The target was an HTH asnC-type domain-containing protein from Bacilli, possibly a single domain of a longer protein. Its site was a largely helical surface, approached by an antibody Fv whose VH and VL chains are each numbered sequentially here.

Target sequence: MDKTDVIIMNELQKNARCSLKELEAKCFITSPAIAIRINRLEKNGIIKKYQAIVDLPKLDYHVKAFIRLQLDPNLEPDFYQFVSHSAHVLQCDCVTGDYSQLLQVAFSNTGALDSFVNEVSKFGKTSTQIVFSTSVDNRGPKISSENI

Starting design: VH: DVQLQESGPSLVKPSQTLSLTCSVTGDSVKSGDWSWIRKFPGNRLEYMGYVNFEGDTYYNPSLKSRISITRDTSKNQYYLDLNSVTTEDTATYYCANFLGEYWGQGTLVTVSA VL: DIVLTQSPATLSVTPGNSVSLSCRASQSVNIYLHWYQQKSHESPRLLIKYASRRMSGIPSRFRGRGRGTRFRLSINSVETEDFGMYFCQQNLEPTTTFGGGTKLEIK

The predicted pose of the binder on its target:
């Protein structure tokens, strides 16, 4: 991966719908050459996928929360299946500390969140934090074009 | 502990809607995931679909245009509606939780003129 | 859809002998493959969940193994109460599916 690839990836992280022509202006190579590079980055797995980031409140998701779970080890397969099948789980990470799982979830109201927390509590002890505001939303890192 | 009981007609005419009720005791329908399964006369099992604790439904694609699974959390019941039945829908119908830990006794439904 | 293929369709065995039932998935289901027994005039009974975890009350002669696309249910020293239908089920996907079943019958 060279400096041109880094420019392409940083621009795609800002706007995945940016045109090849817009990328030409920043990369100083032709649109076909940029397309070849993008295809290579996709094929080698550096670009994993494209997905839209939506405005949750506009889609009736007014409550975002983090749920920490101390997962009962005997219930791990049950839990991972539960979260993978849930439409309201945005992210689930295995973490260190007093809890072993960290869920990010979104719901229309606190009643729906409460019902979900009750279901999660079947897998272990939980602690829930409702999000008041988000100052930095989910984004990729700025990739450095340092000397290689 | 958790018990499931199917109820409904044992005979349904072709083109009608088959409607079944599952009564749940020992657990809340609101807090679990609940499914319908049927067994055909050739001993073949078919998973029909389920409703999750949030009220979302997931259906077998082969039944998608004909099936509806609903629940009434105040009665602690959930329901199967299968539209436009034919003799090929003759089967024993079971309610069960999604994980298959608890099953009803099953009810034979015959679709015949 | 994930298709589960069970083999053999029928397995005849003399009590006391051991048998092995096969379930093959059209794509990986990881460990999310479960085994059920259904005897005549009974509801299905979950024997093994997550490929190898025996349910409470299930005799130790029942053993499940496998991961991904290939799974087996072994019954050591088959007893007369073991005859009936055996089904595998995957629930990795929300649109869960059953295999076609293996009938275990007396030889």
């Amino acid at each position: 991966m060279d400096k041109t690839d880094v420019i392409i990836m940083n621009e795609l992280q800002k706007n995945a719908r940016c045109s090849l022509k817009e990328l030409e202006a920043k990369c100083f190579i032709t649109s076909p050459a940029i397309a070849i590079r993008i295809n290579r980055l996709e094929k080698n797995g550096i670009i994993k996928k494209y997905q839209a980031i939506v405005d949750l409140p506009k889609l009736d998701y007014h409550v975002k929360a983090f749920i920490r779970l101390q997962l009962d080890p005997n219930l791990e397969p049950d839990f991972y299946q539960f979260v993978s099948h849930s439409a309201h789980v945005l992210q689930c990470d295995c973490v260190t500390g007093d809890y072993s799982q960290l869920l990010q979830v979104a719901f229309s109201n606190t009643g729906a969140l409460d019902s979900f927390v009750n279901e999660v509590s079947k897998f272990g002890k939980t602690s829930t934090q409702i999000v008041f505001s988000t100052s930095v939303d989910n984004r990729g890192p700025k990739i450095s074009s340092e000397n290689i | 502990d958790v018990q499931l009981q199917e109820s409904g007609p044992s005979l349904v005419k072709p083109s009608q809607t088959l409607s079944l009720t599952c009564s749940v005791t020992g657990d809340s329908v609101k807090s679990g995931d609940w499914s319908w399964i049927r067994k055909f006369p050739g001993n073949r099992l078919e998973y029909m679909g389920y409703v999750n604790f949030e009220g979302d439904t997931y259906y077998n694609p082969s039944l998608k245009s004909r099936i509806s699974i609903t629940r009434d959390t105040s009665k602690n019941q959930y329901y199967l509606d299968l539209n436009s039945v034919t003799t090929e829908d003759t089967a024993t119908y079971y309610c069960a939780n999604f994980l298959g830990e608890y099953w009803g006794q099953g009810t034979l439904v015959t679709v015949s003129a | 859809d994930i298709v589960l293929t069970q083999s053999p369709a029928t397995l005849s065995v003399t009590p006391g002998n051991s048998v092995s039932l096969s379930c093959r998935a059209s794509q990986s289901v990881n460990i999310y493959l479960h085994w059920y027994q259904q005897k005549s005039h009974e509801s299905p009974r979950l024997l093994i969940k997550y490929a190898s975890r025996r349910m409470s009350g299930i005799p130790s002669r029942f053993r499940g193994r496998g991961r991904g696309t290939r799974f087996r249910l072994s019954i050591n020293s088959v007893e007369t109460e073991d005859f009936g239908m055996y089904f595998c089920q995957q629930n990795l996907e929300p649109t869960t599916t059953f295999g076609g079943g293996t009938k275990l019958e007396i030889k």

At the start, VL met the target from N74 to H85, while VH reached target F82, H85, F116, E119 and K122. All structures and effects on binding came from a computational model's assessment of the interface, and none was measured.

## Variant 1: VL Y50V/R53L

VL Y50 lay against target P77 and D78 and hydrogen-bonded to D78, while VL R53 touched P77 and bonded to the target N74 backbone. Y50V/R53L scored far below the starting design in silico. No reliable pose emerged, perhaps because aliphatic side chains could not replace those hydrogen bonds.

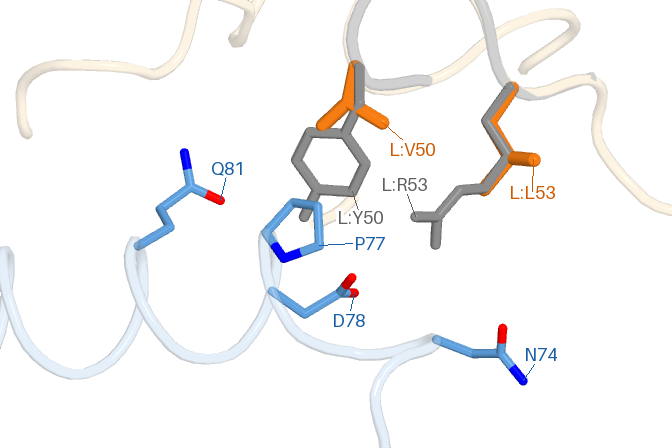
VL Y50V/R53L overlaid on the earlier pose, with old side chains gray, new ones orange and target N74, P77, D78 and Q81 blue. Throughout, dashed lines are the polar contacts of just the one model drawn; a bond that most other predictions lack is treated as absent in the text.

## Variant 2: VH S31D and VL R53E

Acids replaced VH S31, whose backbone bonded to target K122, and VL R53, which contacted target N74 and P77. The predicted loss was large, and the complex could not be placed with confidence. VL E53 may have been repelled by nearby target D78.

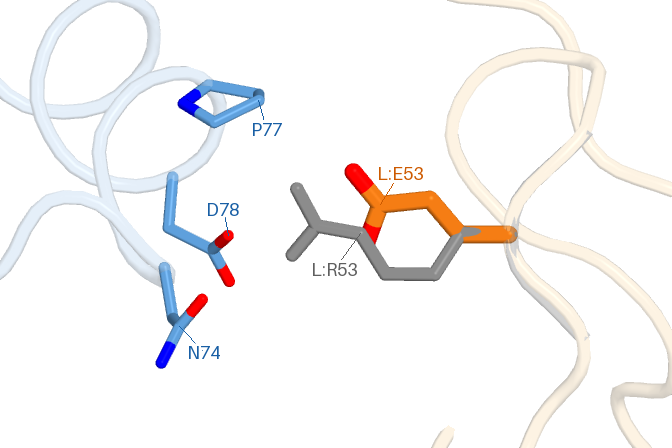
VL R53E overlaid on the earlier pose, beside target N74, P77 and D78.

## Variant 3: VH F98L and VL N91H

VH F98 rested on target H85, and VL N91 bonded to target Q81 through both backbone and side chain. With leucine and histidine in their places, the design badly underperformed in silico and had no dependable pose. Losing a ring or crowding Q81 could have contributed.

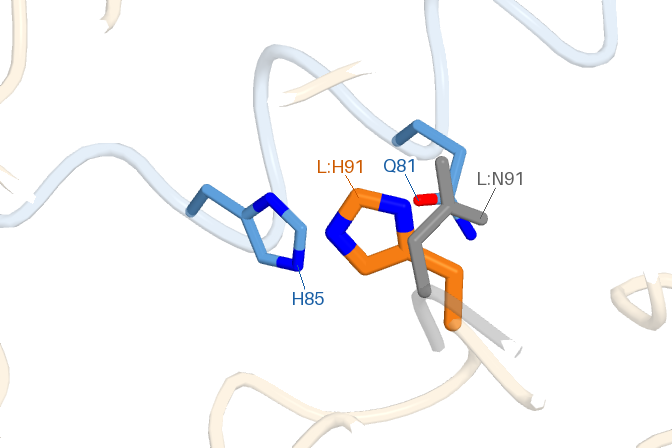
VL N91H with target Q81 and H85.

## Variant 4: VH F53P

Proline replaced VH F53, which nestled against target F82, F116 and E119. This change alone was predicted to bind far worse. The new contacts were uncertain, but proline probably left the aromatic patch uncovered and may also have distorted CDR-H2.

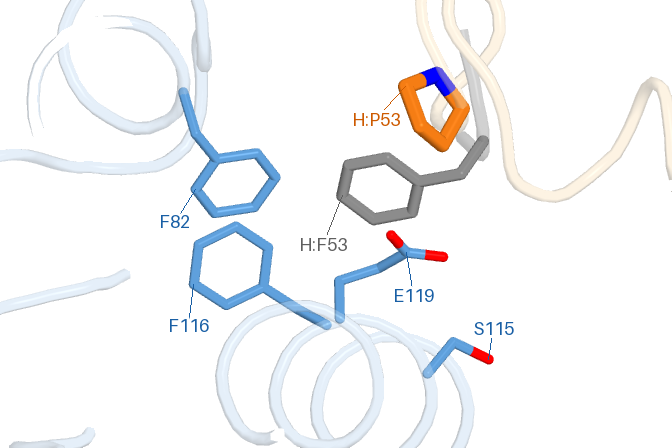
VH F53P with target F82, S115, F116 and E119.

## Variant 5: VH E54S and VL I31P

VH E54 only grazed target S86, H88, F107 and F116, while VL I31 leaned on target P77. Changing them to serine and proline brought a large predicted loss and no trustworthy pose. Proline may have disturbed CDR-L1, although the two effects could not be separated.

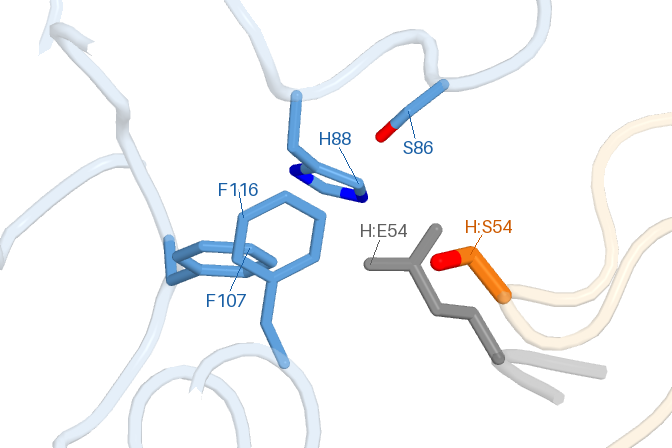
VH E54S with target S86, H88, F107 and F116.

## Variant 6: VH L99S

VH L99 in CDR-H3 made glancing contact with target D78 and Q81. The serine variant outperformed the starting design in silico and became the current lead. S99 had no persistent target partner, so its contacts did not explain the gain.

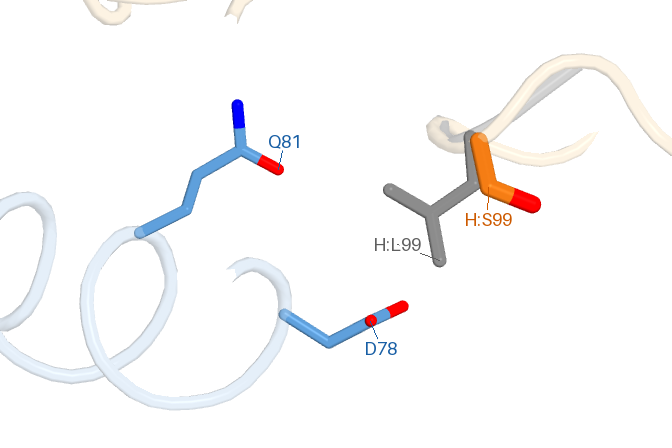
VH L99S with target D78 and Q81.

## Variant 7: VH E54L and VL L92K

In the current lead, VH E54 lay against target H88, and the VL L92 backbone bonded to target H85. Leucine and lysine, respectively, gave a predicted gain, and both were kept.

VH L54 brushed target H88, F107, A112 and S115, and VH F53 added contact with S115. VL K92 retained the backbone bond. Leucine plausibly suited the partly nonpolar patch better than a charged group did, though the lysine may have contributed.

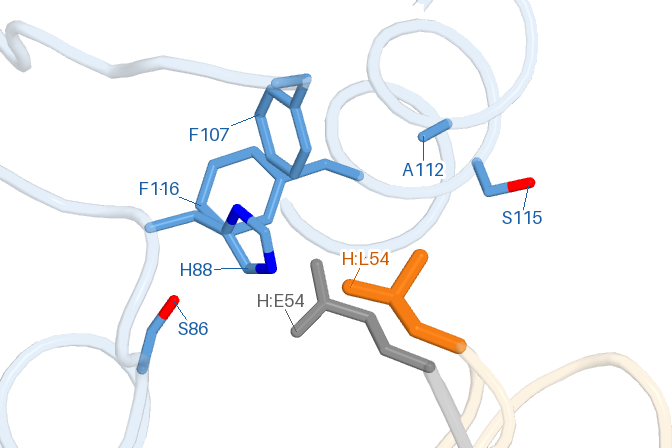
VH E54L with target H88, F107, A112 and S115.

## Variant 8: VH S31K/G32N

VH S31 now hydrogen-bonded to target E119 and K122, and the VH G32 backbone bonded to E119. S31K/G32N was predicted to bind far worse than the current lead.

K31 merely skimmed E119 and K122, and N32 skimmed K122. VH Y58 gained a bond to the target H85 backbone, but VH F53 lost target S115, VL K49 its salt bridge to target D78, and VL R53 its bond to target N74. Such scattered losses suggested that extra bulk in CDR-H1 had shifted the whole Fv.

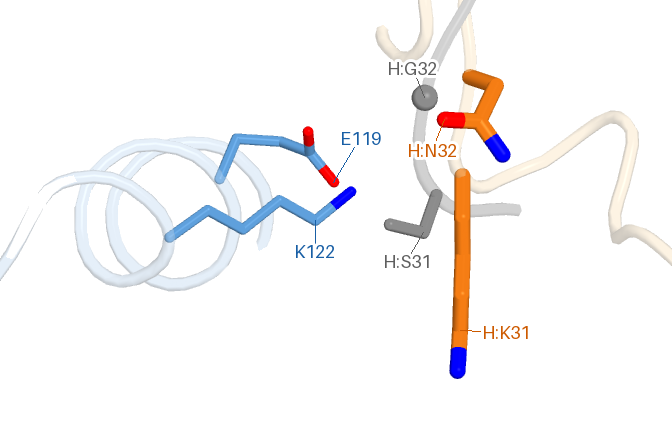
VH S31K/G32N with target E119 and K122.

## Variant 9: VL Y50L/E93R

VL Y50 covered target P77 and D78, whereas VL E93 scarcely reached target H85. Y50L/E93R produced a large predicted loss, leaving the pose unresolved. Leucine may have been a poor substitute for a flat ring, or the charge reversal may have interfered.

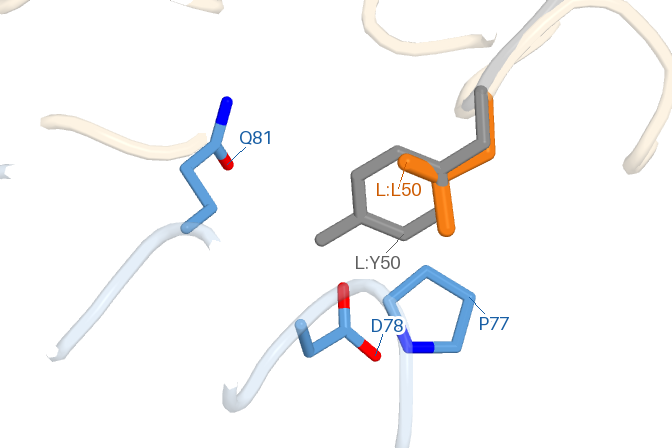
VL Y50L with target P77, D78 and Q81.

## Variant 10: VH S31D and VL Y50W

Aspartate replaced VH S31, the partner of target E119 and K122, and tryptophan replaced VL Y50 over target P77 and D78. The pair scored far below the current lead in silico, without a convincing pose. Repulsion from E119 and an oversized ring were both plausible causes.

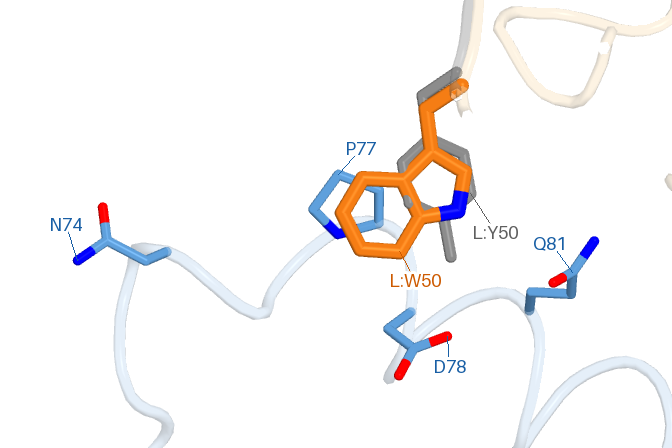
VL Y50W with target N74, P77, D78 and Q81.

## Variant 11: VL I31S/Y32E

VL I31 touched target P77, while VL Y32 bonded to the P77 backbone and lay against target Q81. I31S/Y32E underperformed by a wide margin in silico. Contacts could not be assigned, but the changes probably removed useful packing and brought an acid near target D78.

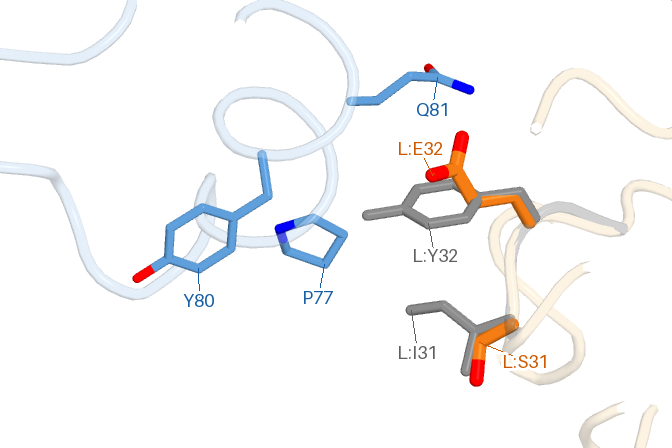
VL I31S/Y32E overlaid on the earlier pose, beside target P77, Y80 and Q81.

## Variant 12: VL Y50F/N91T

VL Y50 hydrogen-bonded to target D78, and VL N91 to target Q81 and H85. Y50F/N91T was predicted to bind better and became the current lead.

F50 still covered target P77 and D78, without the hydrogen bond. T91 kept a side-chain bond to Q81 and a backbone bond to H85. Its backbone no longer bonded to Q81, and VL Y32 lost its bond to P77. The ring at position 50 thus seemed more important than its hydroxyl, but the contacts left the gain unexplained.

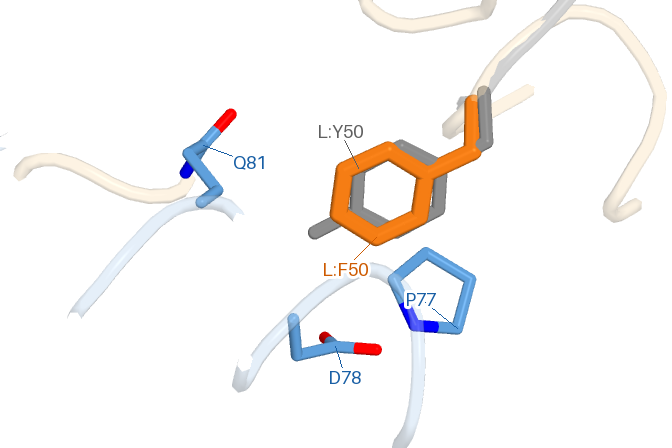
VL Y50F with target P77, D78 and Q81.

## Variant 13: VL I31Y/T91E

VL I31 sat on target P77, and VL T91 bonded to target Q81 and H85. I31Y/T91E led to a large predicted loss and an uncertain pose. Either longer side chain may have overfilled its space.

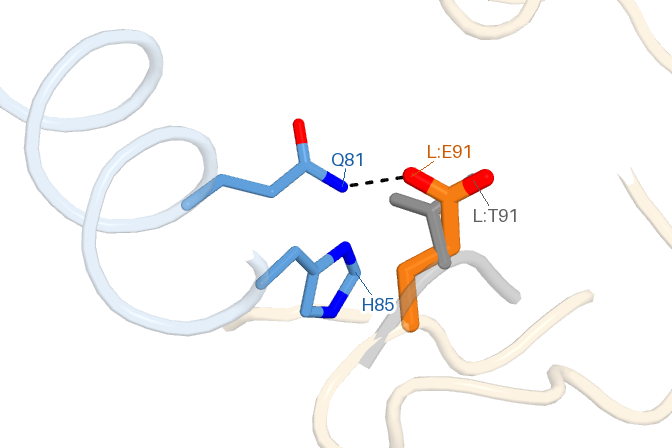
VL T91E with target Q81 and H85.

## Variant 14: VH G32N/F98W

The VH G32 backbone bonded to target E119, and VH F98 met target H85. G32N/F98W scored below the current lead in silico.

W98 reached both target Q81 and H85, and VL Y32 gained packing against target P77, but N32 had no lasting contact. VH S31 traded its side-chain bonds for a backbone bond to target K122, and VH L54 left target A112. Disruption of CDR-H1 probably outweighed any benefit from the larger ring.

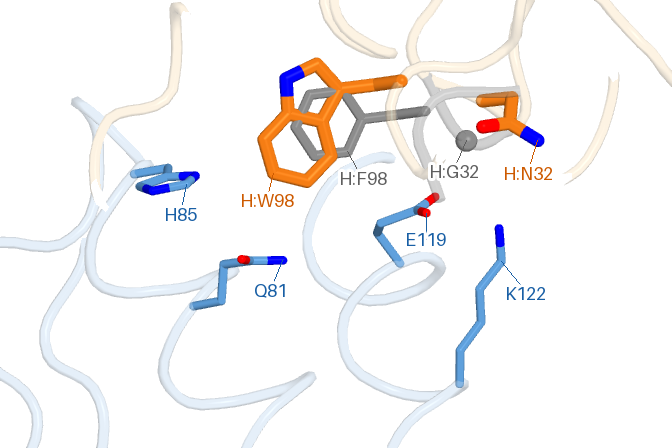
VH G32N/F98W with target Q81, H85, E119 and K122.

## Variant 15: VH L54F and VL K49V

VH L54 rested against target A112, and the framework residue VL K49 formed a salt bridge with target D78. With phenylalanine and valine there, predicted binding was far worse and no pose was reliable. Valine could not maintain the charge pair, and phenylalanine may have been too bulky.

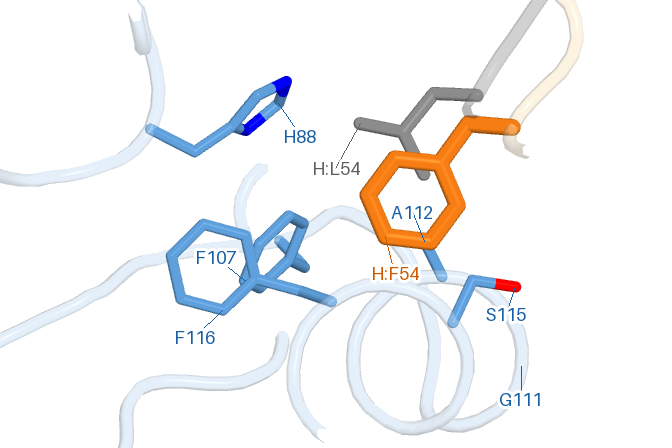
VH L54F overlaid on the earlier pose, beside target H88, F107, A112 and F116.

## Variant 16: VH D56E/F98Y

VH D56 only just reached target H88, while VH F98 lay on target H85. D56E/F98Y outperformed the current lead in silico, and both changes were kept.

E56 hydrogen-bonded to H88, Y98 stayed on H85, and VL F50 added contact with target Q81. Glutamate's extra methylene likely supplied the reach for the new bond, although neither change was tested alone.

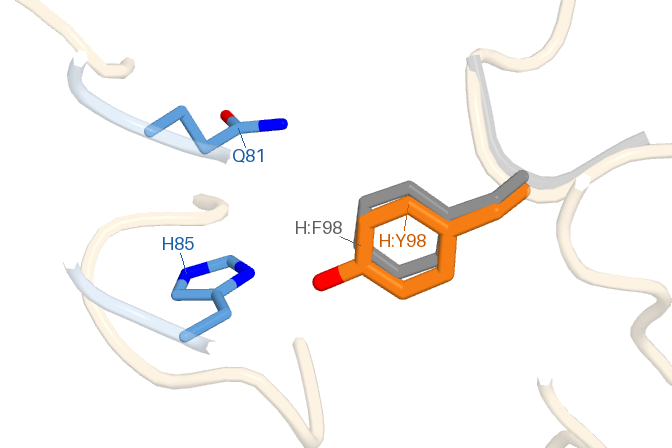
VH F98Y with target Q81 and H85.

## Variant 17: VH Y98L and VL K92L

VH Y98 packed against target H85, to which the VL K92 backbone also bonded. Leucine at both positions gave a predicted loss.

VL L92 preserved the backbone bond and VH E56 gained packing against target H88, but VH L98 had no stable contact and VL F50 lost target Q81. The missing ring beside H85 seemed the likelier cause.

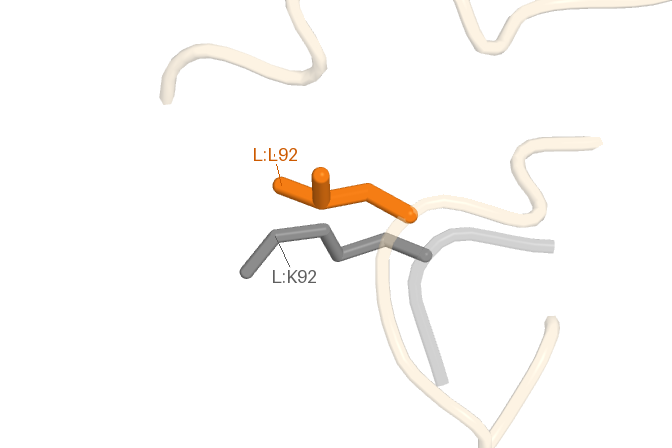
VL K92L, with no target residue close enough to be drawn.

## The best design

Variant 16 was the best overall and was predicted to bind far better than the start. It carried VH E54L/D56E/F98Y/L99S and VL Y50F/N91T/L92K.

Final design: VH: DVQLQESGPSLVKPSQTLSLTCSVTGDSVKSGDWSWIRKFPGNRLEYMGYVNFLGETYYNPSLKSRISITRDTSKNQYYLDLNSVTTEDTATYYCANYSGEYWGQGTLVTVSA VL: DIVLTQSPATLSVTPGNSVSLSCRASQSVNIYLHWYQQKSHESPRLLIKFASRRMSGIPSRFRGRGRGTRFRLSINSVETEDFGMYFCQQTKEPTTTFGGGTKLEIK

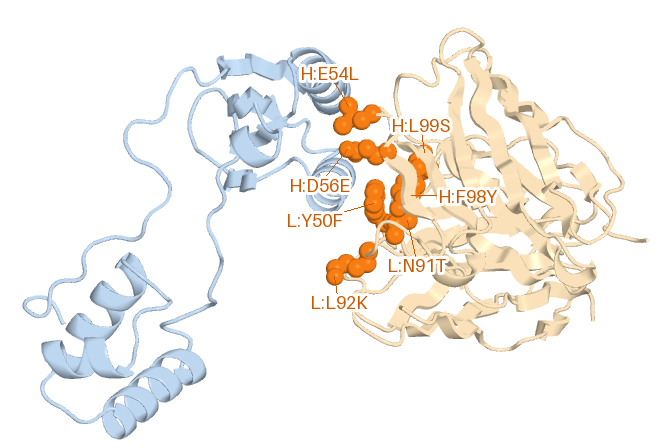
The final complex, with the target pale blue, the binder pale orange and side chains that differ from the start as orange spheres.

## What the target wanted

Most changes came in pairs, so preferences at individual positions were largely inferred. In VH, the predictions favored aromatic F53 against target F82 and F116, leucine at 54 beside target F107 and A112, glutamate at 56 reaching target H88, and tyrosine or phenylalanine at 98 on target H85. Small VH S31 and G32 suited hydrogen bonding around target E119 and K122, and VH 99 did better as serine than as leucine.

In VL, they favored I31 and a six-membered aromatic ring at 50 over target P77, with positive K49 and R53 forming salt bridges to target D78. Target Q81 was best served by VL Y32 and a compact polar residue at VL 91. VL 92 held target H85 through its backbone as either leucine or lysine, with VL P94 packing alongside.

The predictions disfavored variants that enlarged VH 31 or 32, introduced proline into contacting loops, removed the positive charges near target D78, or replaced interface rings with aliphatic side chains.